# Mutating a nanobody against 3-dehydroquinate dehydratase

The starting design is a nanobody modelled against 3-dehydroquinate dehydratase from Rhodanobacteraceae.

Target sequence: MSILIVHGPHAAGHSPTQDLLRQLQQQAHAAGRMLELRTCGDLRDFVVQVCAANSDRTDMVLLDPGDLSPQIRAHPEAGLADALDQLDAPYIEVHEAFGAELERGASIHHAPVATVIINGNIASSYRIGLSIALRQLAADHRRNDGTPVQPNGPQDSEVVPRSSVSG

Starting nanobody: DVQLVESGGGVVQPGGSLRLSCVASGYTVSDVINGWYRQAPGKEREKVAHINRRGDTLYADSAKGRFTISRDESKNTVYLQMNSLRPEDTAAYYCRANDKDSNRIYWGQGTLVTVSS

Co-folded model of the target and the binder:
């Protein structure tokens, strides 16, 4: 039960801070999930880590290509599209710049669960992306139970039906 | 219309074997990523194995060396051969199809496996 962040290179001062990563780990832990981070220095390493997510017990991937987005578009032979196509876990893209999103690449066959772009603010993109991931994993857990779905609080069906009886 | 129907579960003694089957309709098993998952009482559902569209297999550590995922395209069926079964393998087992082209995931209804003496 884990969420994997695959983290590409960012310009100085634009990387997720250590405090942000601690906050995200605390949030995931409070929801009963482990959060793992794989830092990648180049496109080859980024593709390797996406492929490796299949060998881990990864339930969701947060994909942060950082500065790699133009290289990914320019170098389809690096194999990221195929790696995403074979990835069994769903994924969410997080970005700090419009136009950085990978899902518009010519060779990518399916969309992520979500693409989060908060211009100039990678931290907000991570927070929103993690919230989406946790909500999706909670929904998937309910469907996998095999019994009537109950969220982490009262369902609407637990409300007493509005019927009035007048004697 | 998409359906996944599991069968082959049952009660077996420790050390025994079972073969689970998942018969698919509405899609071709070689066009999707096929998986087997299990959920023991009071536990979260966990991946046991998957076979991707190229035929590459992956196993959870708890299953390696004892379980084998396979598919038979002529019968449109995915199998999980479970050997050397242990009480901790007791769970409901579910097959899962991940159709990357449509971005849809399909689940079977489950088949119960109980390992006890």
């Amino acid at each position: 039960m884990s969420i994997l962040i695959v983290h590409g290179p960012h310009a100085a001062g634009h990387s997720p801070t250590q405090d942000l990563l601690r906050q995200l780990q605390q949030q995931a832990h409070a929801a009963g999930r482990m959060l793992e981070l794989r830092t990648c220095g180049d496109l080859r390493d980024f593709v390797v880590q996406v492929c490796a997510a299949n060998s881990d017990r990864t339930d969701m991937v947060l994909l942060d290509p950082g500065d790699l987005s133009p290289q990914i578009r320019a170098h389809p032979e690096a194999g990221l599209a195929d790696a995403l196509d074979q990835l069994d876990a769903p994924y969410i893209e997080v970005h700090e710049a419009f136009g950085a999103e990978l899902e518009r690449g010519a060779s990518i066959h399916h969309a992520p669960v979500a693409t989060v772009i908060i211009n100039g603010n990678i931290a907000s993109s991570y927070r929103i992306g993690l919230s989406i991931a946790l909500r999706q994993l909670a929904a998937d857990h309910r469907r996998n139970d095999g019994t009537p779905v109950q969220p982490n609080g009262p369902q609407d069906s637990e409300v007493v039906p509005r019927s009035s009886v007048s004697g | 219309d998409v359906q996944l129907v599991e069968s082959g579960g049952g009660v077996v003694q420790p050390g025994g074997s079972l073969r689970l089957s998942c018969v698919a309709s509405g899609y071709t098993v070689s066009d999707v990523i096929n998986g087997w998952y299990r959920q023991a009482p009071g536990k979260e559902r966990e991946k046991v194995a998957h076979i991707n569209r190229r035929g590459d297999t992956l196993y959870a550590d708890s299953a390696k060396g004892r379980f084998t995922i396979s598919r038979d395209e002529s019968k449109n069926t995915v199998y999980l051969q479970m050997n050397s079964l242990r009480p901790e393998d007791t769970a409901a087992y579910y097959c899962r199809a991940n159709d990357k082209d449509s971005n849809r995931i399909y689940w079977g209804q489950g088949t119960l496996v109980t390992v006890s003496s």

Residues are numbered sequentially along each chain, not by an antibody scheme. Every structure and binding outcome here comes from computation rather than experiment.

The nanobody sits over a target loop containing Asp88. Binder Lys47 and Arg96 form salt bridges with this aspartate, Tyr37 and Asn98 hydrogen-bond to it, and Ile33 packs against it. On one side, binder Lys100 reaches target Leu87 and His110. On the other, binder His50 and Leu58 rest on target Asn54. Further salt bridges join binder Glu46 to target Arg57 and binder Arg54 to target Asp82.

Each candidate carries one mutation in the binder and is compared with the current lead, initially this design.

## Ile33 to Phe

Ile33 to Phe, in CDR1, is predicted to bind the target more tightly. Isoleucine touches only target Asp88, whereas the ring spreads across Gln86, Leu87 and Asp88, and that broader cover probably helps. The pose shifts, and binder Asn52 and Arg53 gain hydrogen bonds to target Gln86 and His110, while Tyr37 loses its bond to Asp88. This candidate becomes the current lead.

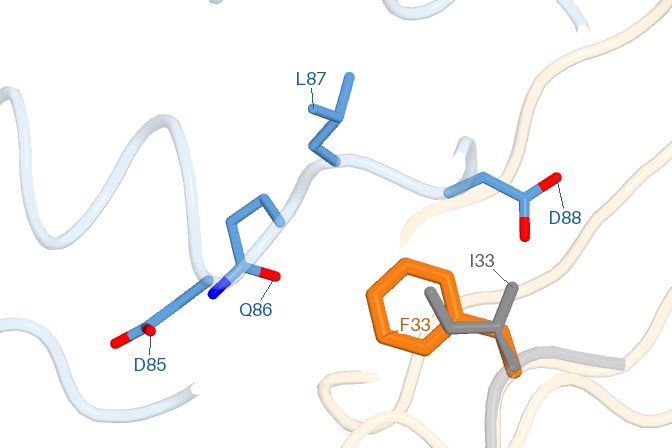
Ile33 to Phe beside target Asp85 to Asp88, with the old side chain gray, the new one orange and target residues blue. Dashes in these pictures mark polar contacts in a single prediction; a bond that most other predictions lack is treated as absent in the text.

## Arg104 to Ile

Arg104 to Ile, in CDR3, sharply weakens predicted affinity. The arginine has no steady target contact, yet the candidate cannot be placed reliably. Contacts do not explain this, and the lead keeps Arg104.

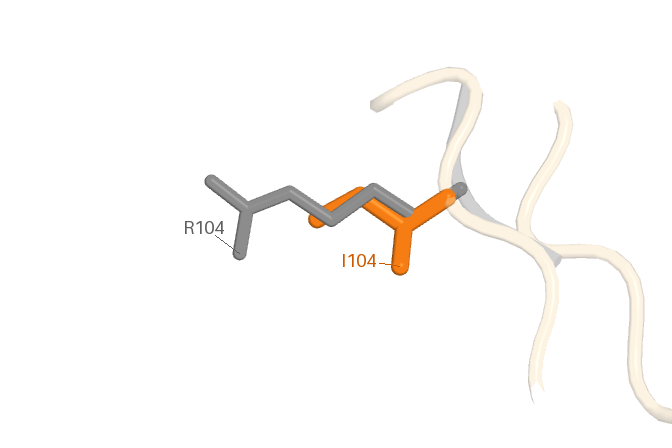
Arg104 to Ile on the earlier pose, with no target residue close enough to draw.

## Arg54 to Asp

Arg54 to Asp, in CDR2, leaves an about equally good binder in the model. Arginine forms a salt bridge with target Asp82 and bonds to and packs on Gln86; aspartate makes no lasting contact. As the pose shifts, binder Arg96 and Lys100 gain bonds to the target backbone, which may compensate. The lead is unchanged.

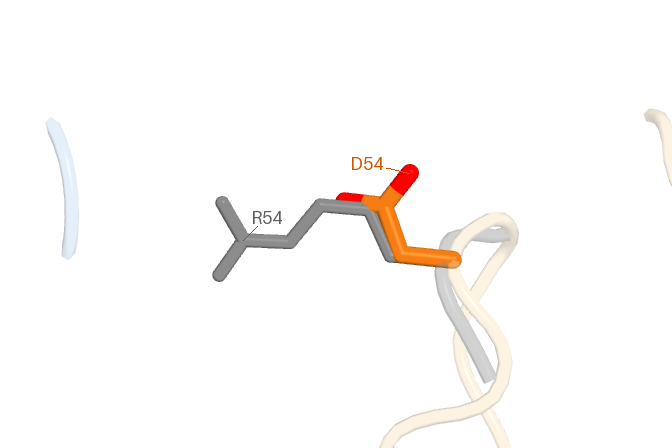
Arg54 to Asp with the two binders overlaid and no target residue close enough to draw.

## Asp101 to Met

Asp101 to Met, in CDR3, has little effect on predicted binding. Aspartate hydrogen-bonds to target His110, while methionine only grazes His109. The shifted pose also drops binder Arg53's bond to His110, suggesting that these bonds are dispensable. Asp101 stays.

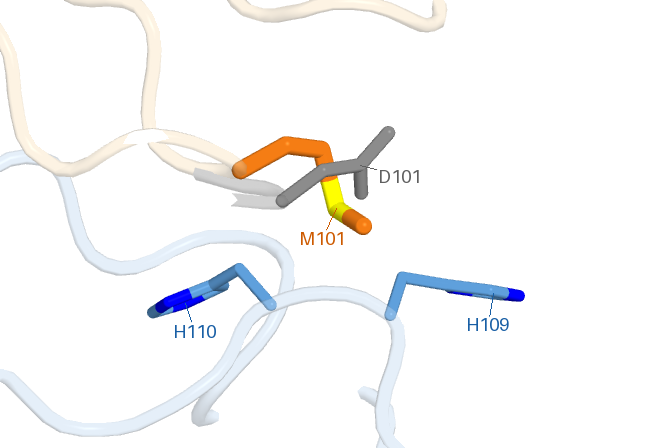
Asp101 to Met near target His109 and His110.

## Arg96 to Val

With Arg96 to Val in CDR3, the target is expected to find a much looser partner. Arginine pairs with target Asp88, and the short, uncharged valine cannot replace that salt bridge. No dependable pose emerges, and the mutation is dropped.

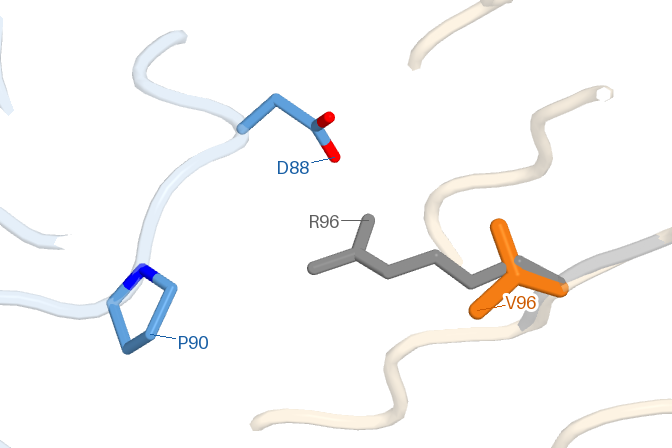
Arg96 to Val on the earlier pose, near target Asp88 and Pro90.

## Arg96 to Tyr

The Arg96 to Tyr candidate is predicted to bind far more loosely. It also lacks a convincing pose. Tyrosine offers bulk and a hydroxyl, so taken with valine, the result suggests that target Asp88 needs a positive charge here. Arg96 is retained.

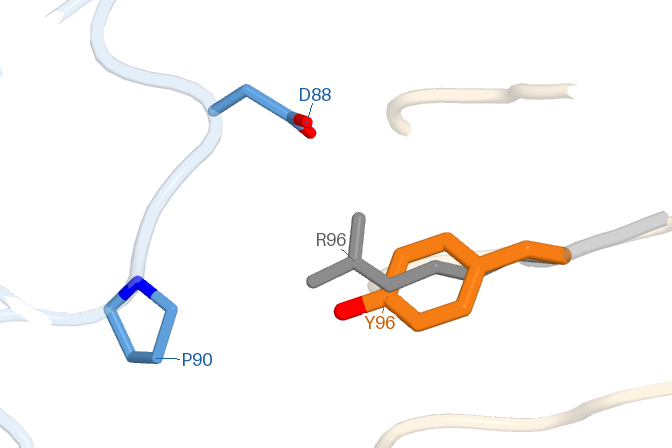
Arg96 to Tyr on the earlier pose, near target Asp88 and Pro90.

## Asn103 to Pro

Asn103 to Pro, in CDR3, greatly weakens computed affinity. Asparagine bonds to the backbone of target Ala111 and Pro112 and packs on Val113. Proline cannot donate hydrogen bonds and restricts the loop's shape, either of which could explain why the model finds no reliable placement. The lead stands.

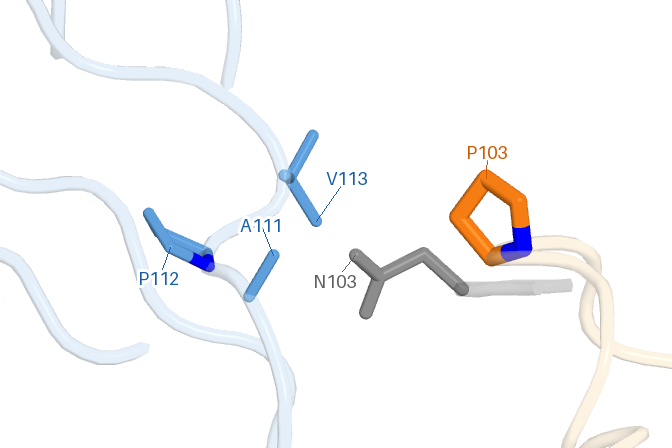
Asn103 to Pro on the earlier pose, beside target Ala111, Pro112 and Val113.

## His50 to Asn

His50 to Asn, in CDR2, leaves a much weaker binder by prediction. In the current lead, histidine packs on target Asp88; with asparagine, the pose becomes uncertain. The smaller amide may fail to fill the ring's space, and His50 stays.

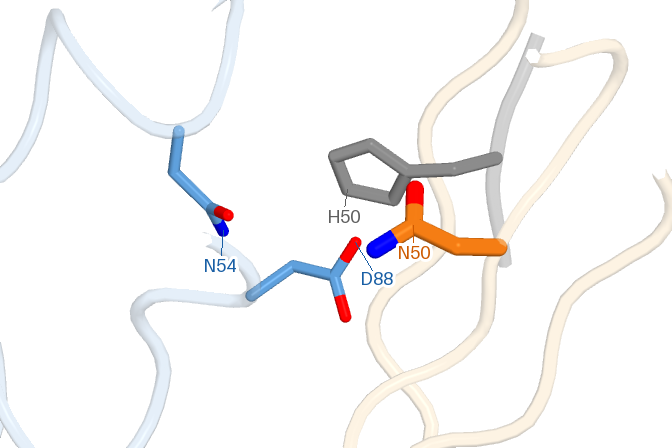
His50 to Asn near target Asn54 and Asp88.

## Asn98 to Tyr

Asn98 to Tyr, in CDR3, greatly improves predicted binding. Asparagine bonds only to target Asp88. Tyrosine packs along Asp88, Ala89 and Pro90 and hydrogen-bonds to the Ala89 backbone. Aromatic rings often sit well against proline, which may contribute.

The pose shifts too. Binder Glu44, Glu46 and Lys47 gain polar contacts with target Met1, Arg57 and Asn54, respectively, while some packing on target Asp56 and Asn144 is lost. This candidate, carrying Phe33 and Tyr98, becomes the current lead.

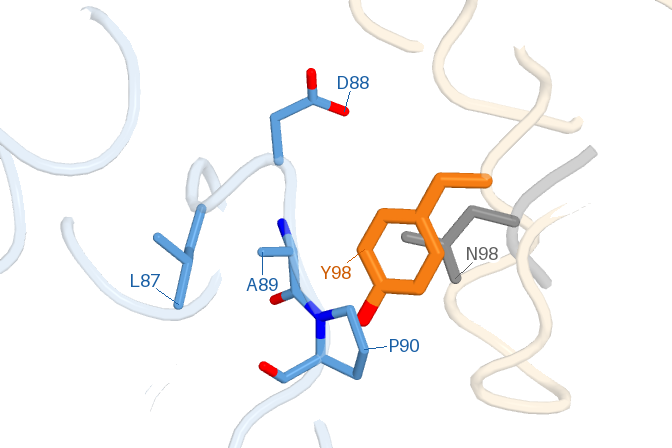
Asn98 to Tyr beside target Leu87, Asp88, Ala89 and Pro90.

## Tyr98 to Ala

Tyr98 to Ala is expected to give the target a far looser partner. No trustworthy pose is found, probably because a methyl group cannot cover target Asp88 to Pro90 as the ring does. Tyr98 remains.

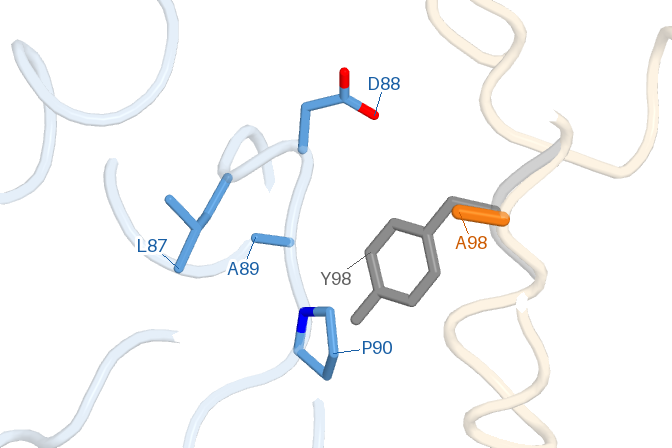
Tyr98 to Ala on the earlier pose, beside target Leu87 to Pro90.

## Phe33 to Ser

The Phe33 to Ser candidate binds more loosely in the model. Serine trades packing on target Gln86 and Asp88 for a hydrogen bond to Asp88, and binder Lys100 loses its hold on target Leu84, Asp85 and Leu87. As the comparison with isoleucine also suggests, broad cover seems valuable here. Phe33 is kept.

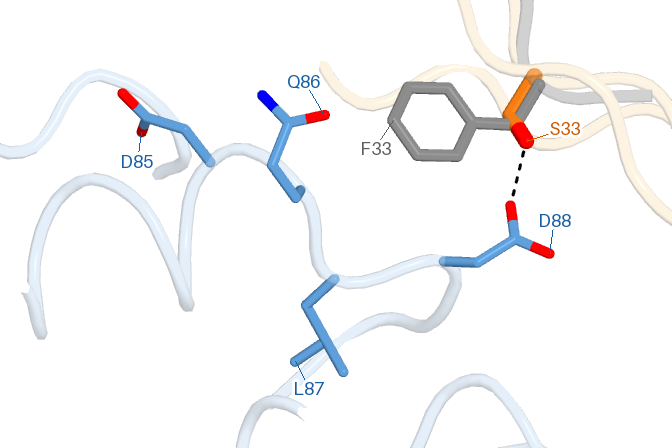
Phe33 to Ser beside target Asp85 to Asp88.

## Asp56 to Leu

Asp56 to Leu, in the binder's CDR2, weakens predicted affinity. Both side chains merely brush target Gln86, so local contacts explain little. The salt bridge from binder Glu46 to target Arg57 disappears, though the connection is unclear. The mutation is set aside.

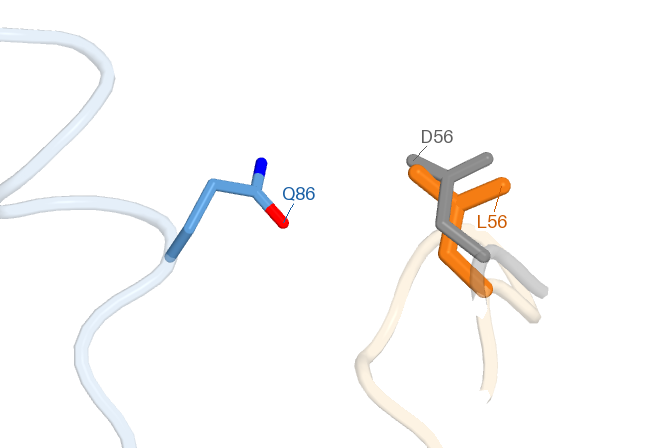
Asp56 to Leu near target Gln86.

## Asn52 to Gly

Asn52 to Gly, in CDR2, leaves the binder about as strong by prediction. The pose shifts and the hydrogen bond to target Gln86 disappears, implying that this bond adds little. The lead keeps Asn52.

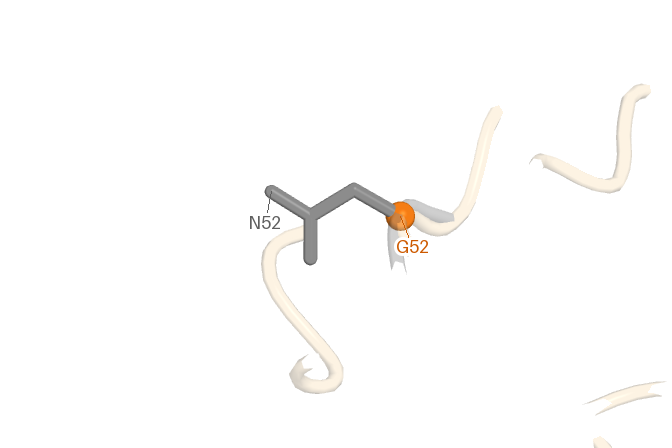
Asn52 to Gly with the two binders overlaid and no target residue close enough to draw.

## Tyr98 to Leu

Tyr98 to Leu severely impairs modelled binding. Leucine still packs on target Asp88, Ala89 and Pro90, but the bond to the Ala89 backbone is gone, and in the shifted pose binder Lys100 stops packing on target Asp85. Touching the same residues appears insufficient: the flat ring, the hydrogen bond or both may matter. The lead is unchanged.

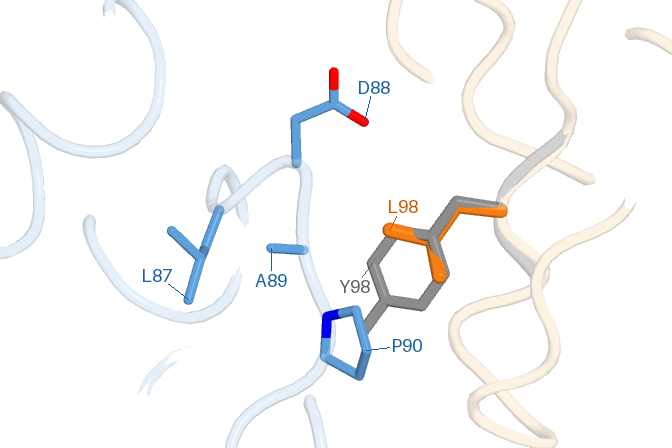
Tyr98 to Leu with the two binders overlaid, beside target Leu87 to Pro90.

## Asn103 to Ser

With Asn103 to Ser, the target is predicted to find a looser partner. Serine preserves the hydrogen bonds to target Ala111 and Gln136, but the pose shifts and packing on Val113 is lost. Together with proline, this suggests a need for both hydrogen bonding and reach. Asn103 stays.

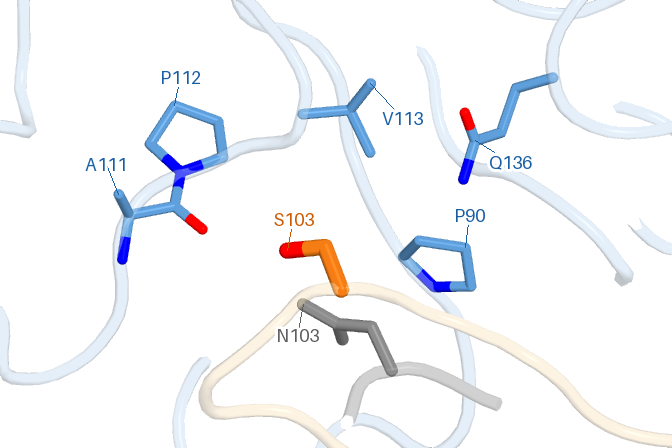
Asn103 to Ser near target Pro90, Ala111, Pro112, Val113 and Gln136.

## Tyr98 to Gly

The Tyr98 to Gly candidate is computed to bind far more loosely. Like the alanine version, it has no credible pose, plausibly because no side chain remains to cover target Asp88 to Pro90. The lead keeps Tyr98.

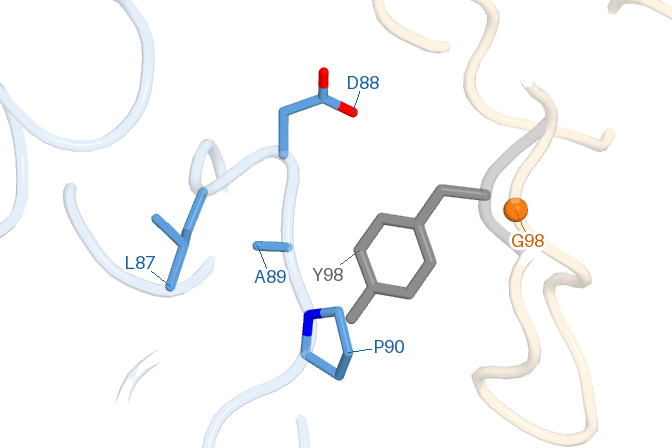
Tyr98 to Gly on the earlier pose, beside target Leu87 to Pro90.

## The resulting design

The best design carries Ile33 to Phe and Asn98 to Tyr. It is predicted to bind far better than the start, with moderate confidence in the modelled interface.

Final nanobody: DVQLVESGGGVVQPGGSLRLSCVASGYTVSDVFNGWYRQAPGKEREKVAHINRRGDTLYADSAKGRFTISRDESKNTVYLQMNSLRPEDTAAYYCRAYDKDSNRIYWGQGTLVTVSS

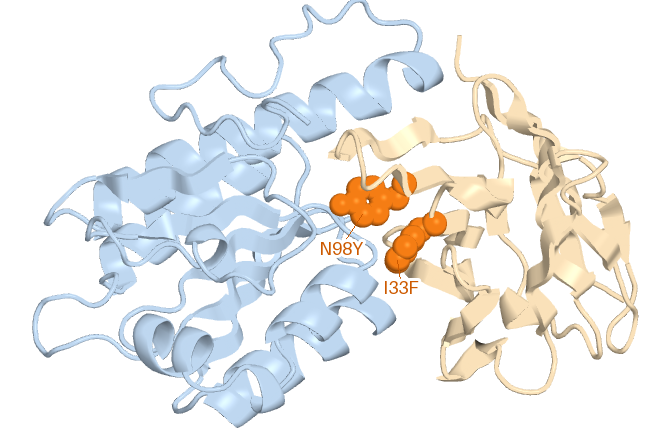
The whole final complex, with the target pale blue, the binder pale orange and the mutated side chains as orange spheres.

## What this target wants from a binder

The predictions favor a grip centered on target Asp88, with binder Arg96 supplying positive charge and His50 packing against it. Lys47 adds another salt bridge, though it is untested. Aromatic side chains are favored on either side: Phe33 over target Gln86 and Asp88, and Tyr98 along Asp88 to Pro90. Binder Asn103 supplies both backbone bonding at target Ala111 and packing on Val113.

Binder positions 52, 54 and 101 tolerate the mutations tried, without predicted gain. The models argue against neutralizing position 96, shrinking 33, 50 or 98, or putting proline or serine at 103. They also disfavor hydrophobic replacements for binder Asp56 and Arg104, even though those residues make little or no contact with the target.